# Designing a minibinder for a putative acyl carrier protein

The target is a putative acyl carrier protein from Corynebacterium durum.

Target sequence: MGEQHKATEQGPNAAVAQIIAKAAGVEAEDIGPEKRLVEDLGIDSLTAITLAVQLEQSTKVRIEESDAQMFRTVGDIYAFLSSRP

Starting binder: SNLDFIRRVIDKLKIIAAEMGSEEAEEIRKLLEELKRHIESAGYATDEDVDKLLEILDMLQEADKQQ

Structure prediction before any mutation:
Amino acid sequence: MGEQHKATEQGPNAAVAQIIAKAAGVEAEDIGPEKRLVEDLGIDSLTAITLAVQLEQSTKVRIEESDAQMFRTVGDIYAFLSSRP
Amino acid sequence: SNLDFIRRVIDKLKIIAAEMGSEEAEEIRKLLEELKRHIESAGYATDEDVDKLLEILDMLQEADKQQ
């Protein structure tokens, strides 16, 4: 009977969504896989660095510069993290 | 390792601070150099060191907004 929020994120993605939301200054429910990091969430260069620090700290997944350059949407981050052990 | 990751972040932030050119940004760059030296001397970054890095990042973001 427990109702979840409208957010589509669960498990590891929920923790990642919280980190992204905090870095972008928005609510976690505003984080969906279709959201573009720059255009929709307003993530600039310094915020992107903050996000990388927090994500590596939280997930322990190594994020190379070349990987980060491929991230356009929240879903890209999710796909990257799920493809790593 | 955590040292290698944190060093990379610090080096990138030093470049960004230098490009701002303000006296405030120069003070931030100095803090980054001190933090880097501390971490390199210890051979690892503690949770306190990472927290300090995040504080310096916030200072840099605030300085950037005032442009």

All structures and binding effects here come from computation rather than measurement.

## Candidate 1

Problem: What does the binder swap K12->N do?

Solution: It gives a predicted loss. K12, on helix 1, rests against target I49 and forms a salt bridge with target E65. With the shorter, neutral asparagine, the binder cannot be placed reliably, suggesting that lysine's reach or charge matters.

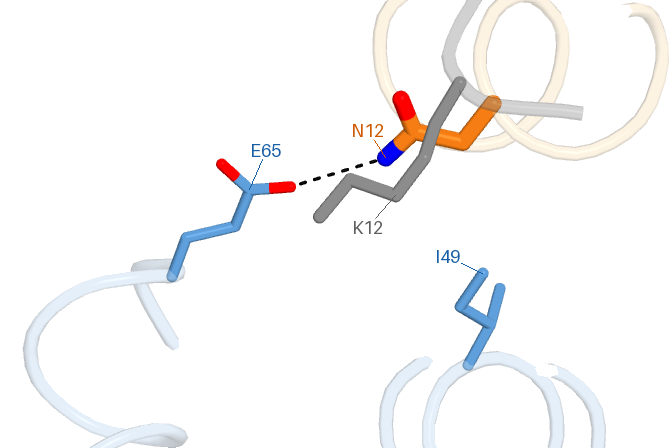
K12->N beside target I49 and E65, with the old side chain gray, the new one orange and target residues blue. These views use one predicted model apiece and draw its polar contacts as dashes; only those that persist from model to model count as bonds in the text.

## Candidate 2

Problem: How does K12->I + V50->G fare?

Solution: It is predicted to bind far worse, with no dependable binding geometry. Isoleucine cannot pair with target E65. Binder V50 only grazes the target, but glycine may weaken helix 3.

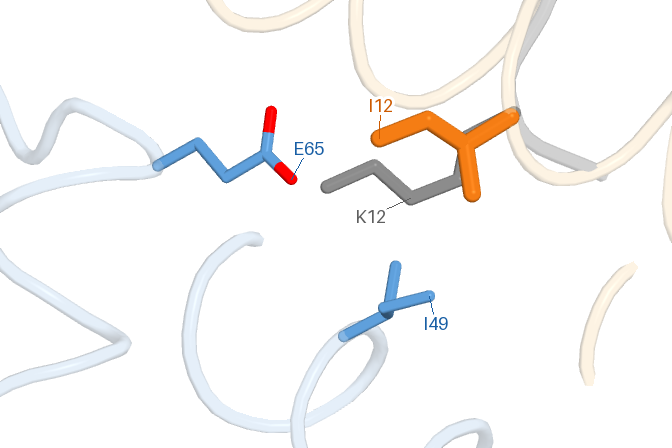
K12->I beside target I49 and E65.

## Candidate 3

Problem: What follows from R8->E + L54->Y?

Solution: The predicted loss is large, and the binder's placement is uncertain. Glutamate may repel nearby target E65, while tyrosine may crowd target V53 and Q54, where leucine fits.

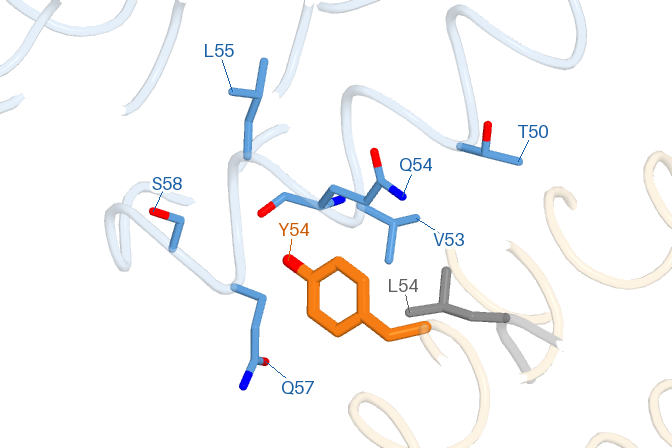
L54->Y near target T50, V53, Q54 and Q57.

## Candidate 4

Problem: What happens with V9->W?

Solution: The swap is predicted to stabilize the complex and joins the parent sequence, the best design so far. Valine touches only target V53, whereas tryptophan covers I49, A52 and V53 and hydrogen-bonds to E56. The binder shifts, pairing its D4 with target R62 while its L13, L54 and L57 lose some packing. Broader coverage of this nonpolar patch probably outweighs those losses.

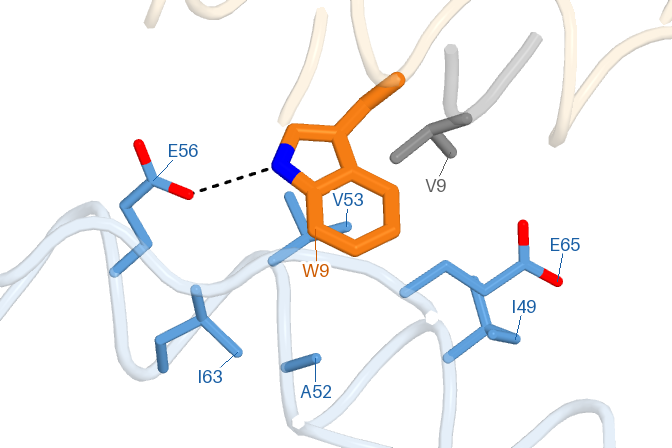
V9->W among target I49, A52, V53 and E56.

## Candidate 5

Problem: How does L57->D affect binding?

Solution: It is predicted to destabilize the complex greatly. L57, on helix 3, lies against target T50 and V53. Burying a charge there is probably costly, and no reliable arrangement emerges.

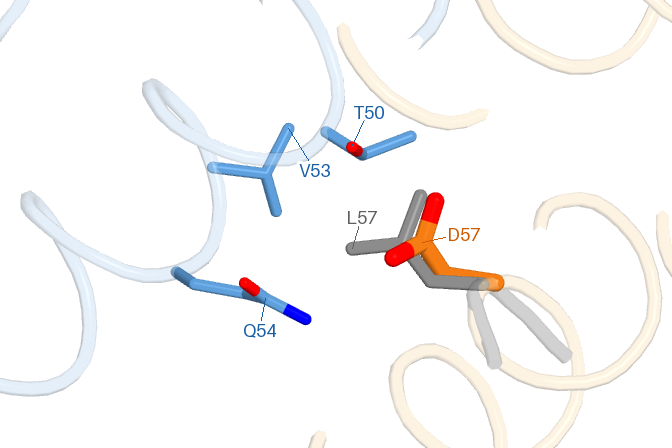
L57->D, overlaid on the earlier design's pose, near target T50, V53 and Q54.

## Candidate 6

Problem: What does F5->M + D64->K change?

Solution: It brings a large predicted gain, and both swaps enter the parent sequence. Binder D64 sits near the similarly negative target D44, and lysine turns that likely repulsion into a salt bridge. Flexible methionine retains phenylalanine's contacts with target V53 and E56. Binder W9 loses its hydrogen bond but reaches target E64 and E65. Neither swap can be credited alone.

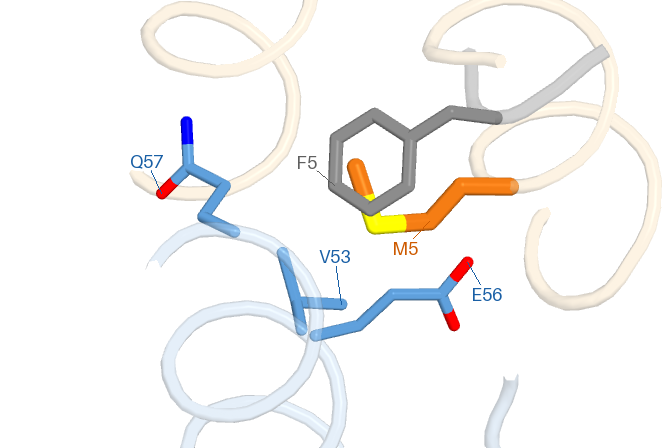
F5->M beside target V53, E56 and Q57.

## Candidate 7

Problem: What is the effect of K52->R?

Solution: Predicted binding is far worse. Neither side chain holds a lasting target contact, yet the salt bridges from binder D4 and R8 to target R62 and E56 disappear. Local contacts do not explain why.

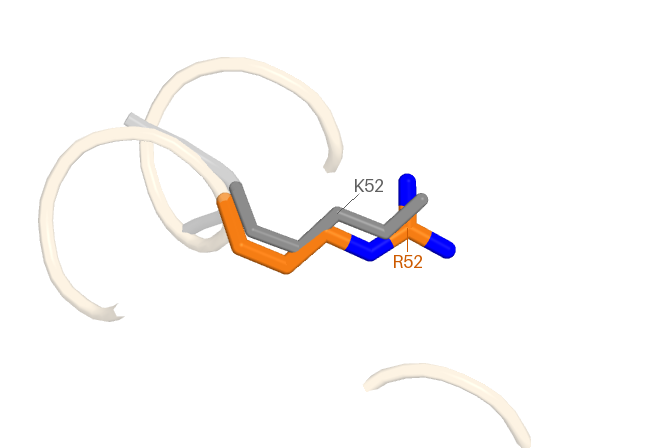
K52->R, with no target residue near enough to draw.

## Candidate 8

Problem: How does D4->S + V50->L compare with the parent sequence?

Solution: It shows a large predicted loss. Leucine meets target Q57 more fully, but serine gives up the salt bridge to target R62, and binder R8 parts from target E56. The lost charge pairs may outweigh the added contacts.

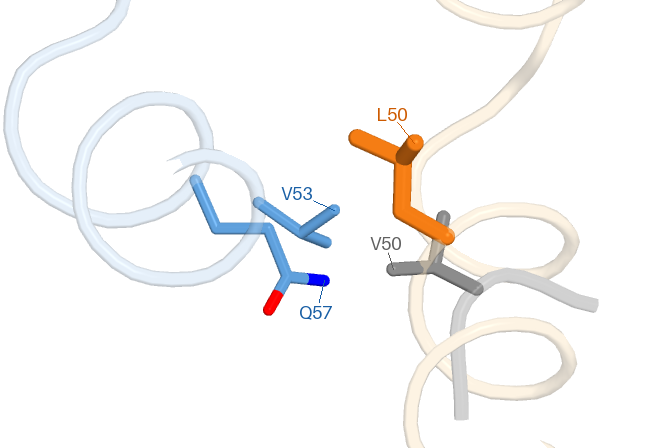
V50->L beside target V53 and Q57.

## Candidate 9

Problem: What comes of K12->D + L54->Y?

Solution: The pair is predicted to destabilize the complex severely, leaving its geometry unresolved. Aspartate puts a negative charge where lysine pairs with target E65, and tyrosine may again be too bulky beside target V53 and Q54.

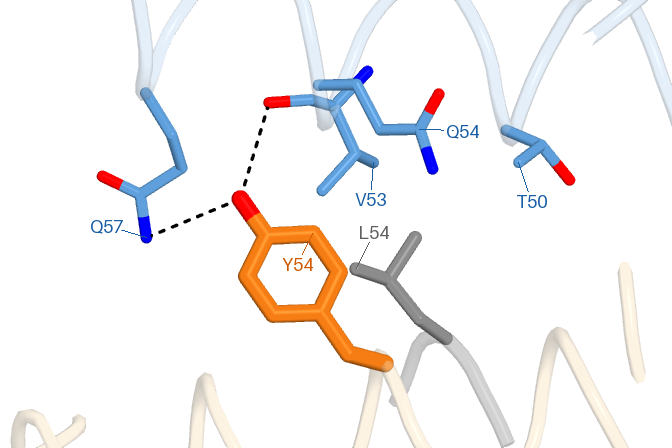
L54->Y among target T50, V53, Q54 and Q57.

## Candidate 10

Problem: What does K14->M + V50->T + L53->F + Q61->H do?

Solution: This candidate is predicted to bind better and becomes the parent sequence. Phenylalanine settles against target V53, which leucine only brushes. Histidine contacts target L46, T47 and T50, moving the hydrogen bond from T47 to T50. Binder M14 stays off the interface and T50 remains marginal. Elsewhere, binder N2 bonds to target Q57, and binder R8 pairs with target E64. The two rings plausibly improve the fit, though their contributions are not separated here.

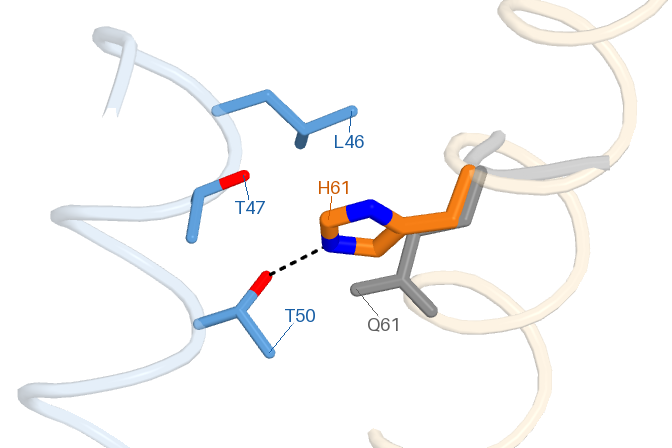
Q61->H near target L46, T47 and T50, with the old binder overlaid on the new pose.

## Candidate 11

Problem: How does the complex respond to M5->K + L13->F?

Solution: A large predicted loss results. Lysine pairs with target E56 but abandons methionine's packing against target V53, while phenylalanine adds target L46 to its I49 contact. Binder D4 and R8 lose their bridges to target R62 and E56, so the new contacts may displace better ones.

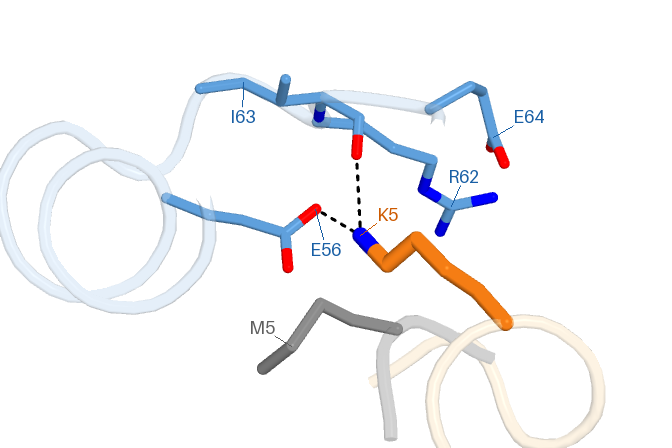
M5->K near target E56, R62, I63 and E64, with the old binder overlaid on the new pose.

## Candidate 12

Problem: Where does M5->T + W9->N lead?

Solution: It leads to much weaker predicted binding. Threonine keeps target V53 and hydrogen-bonds to E56, but asparagine retains only target I49 from tryptophan's broad footprint. Small polar side chains probably leave the nonpolar patch poorly covered.

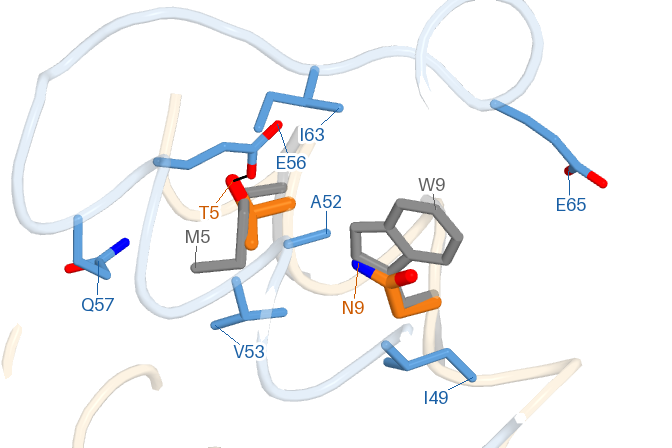
W9->N + M5->T among target I49, A52, V53 and E56.

## Candidate 13

Problem: What happens with D4->Q + R8->Y + I16->L + H61->Q?

Solution: Together they are predicted to destabilize the complex strongly. Binder Q4 hardly reaches target R62, and tyrosine trades arginine's salt bridges with target E56 and E64 for a hydrogen bond to E65. Binder L16 and Q61 lose target S45 and T50, respectively. The missing charge pairs are one likely cause.

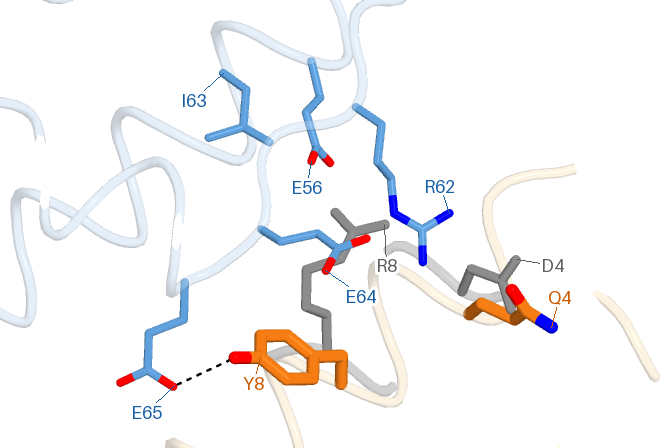
R8->Y + D4->Q near target E56, R62, E64 and E65.

## Candidate 14

Problem: How does W9->Y + I15->D + E48->A + H61->Q fare?

Solution: It is predicted to bind worse. Tyrosine holds target I49 and V53 and bonds to the I63 backbone, but lets go of A52, E64 and E65. Glutamine loses target T50, while binder positions 15 and 48 make no lasting contact. A smaller aromatic ring may only partly replace tryptophan.

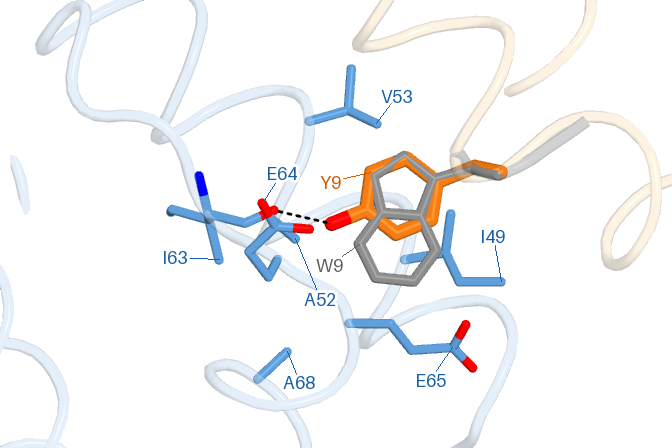
W9->Y among target I49, A52, V53 and I63.

## Candidate 15

Problem: What results from N2->Q + D4->R + K12->N + L60->A?

Solution: The predicted loss is large. Binder positions 2, 4 and 12 lose their respective target partners Q57, R62 and E65. Arginine finds target E64, asparagine touches target I49 and alanine still meets target L46, apparently without compensating.

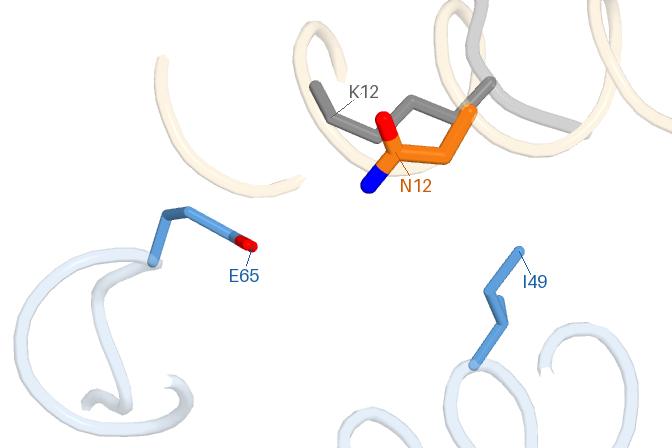
K12->N near target I49 and E65.

## Candidate 16

Problem: What does N2->A + D4->K + L13->E + L57->F change?

Solution: The candidate is predicted to bind far worse. It sits differently, with alanine against target A52, V53 and E56, and binder position 57 moving from target V53 to L46. Lysine and glutamate make no stable contact, perhaps because they suit neither the positive target R62 nor the nonpolar I49 that their predecessors meet.

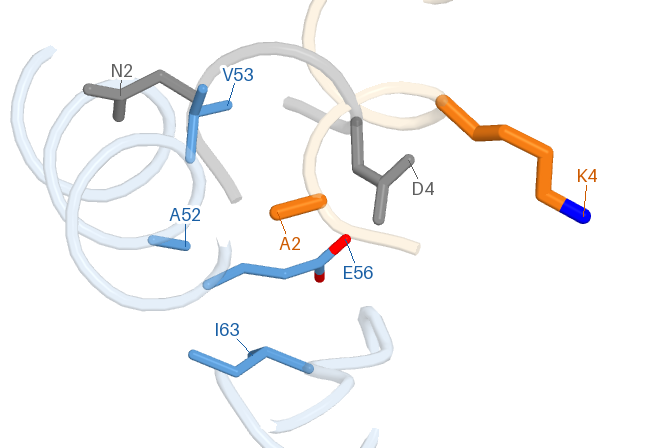
N2->A + D4->K near target A52, V53, E56 and I63, with the old binder overlaid on the new pose.

## Candidate 17

Problem: What is the effect of D4->E + F53->R?

Solution: It produces a large predicted loss. Glutamate keeps the negative charge yet loses target R62, hinting that length matters too. Arginine still touches target V53 but brings charge to a nonpolar spot, and binder M5 slips off target V53 and E56.

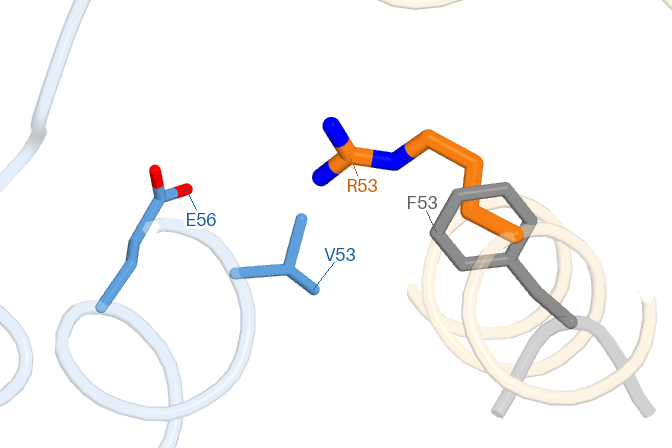
F53->R beside target V53 and E56.

## What the predictions favor

The best design is candidate 10, predicted to bind far better than the start through a confidently modelled interface. It carries F5->M + V9->W + K14->M + V50->T + L53->F + Q61->H + D64->K.

Final binder: SNLDMIRRWIDKLMIIAAEMGSEEAEEIRKLLEELKRHIESAGYATDEDTDKFLEILDMLHEAKKQQ

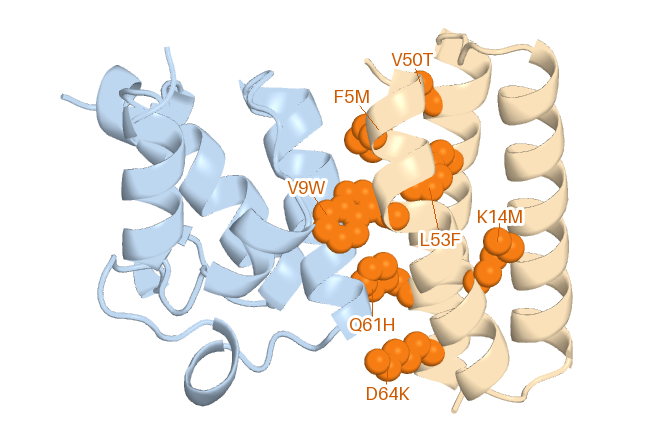
The final complex, with the target pale blue, the binder pale orange and side chains that differ from the start as orange spheres.

The predictions favor nonpolar coverage of target L46, I49, A52 and V53. Binder W9 is central and is the only gain shown by a lone swap. It is supported by M5, L13 and I16 on helix 1 and by F53, L57 and L60 on helix 3, where H61 adds both packing and a hydrogen bond.

Around this core, they favor complementary polar groups: binder D4 for target R62, R8 for target E56 and E64, K12 for target E65, K64 for target D44, and N2 for target Q57.

They disfavor charge at binder positions 5, 13, 53 and 57, smaller residues at 9, tyrosine at 54, and replacement of D4, R8 or K12, although most of this evidence comes from combined swaps. Even a conservative swap outside the interface, such as K52->R, can carry a large predicted cost.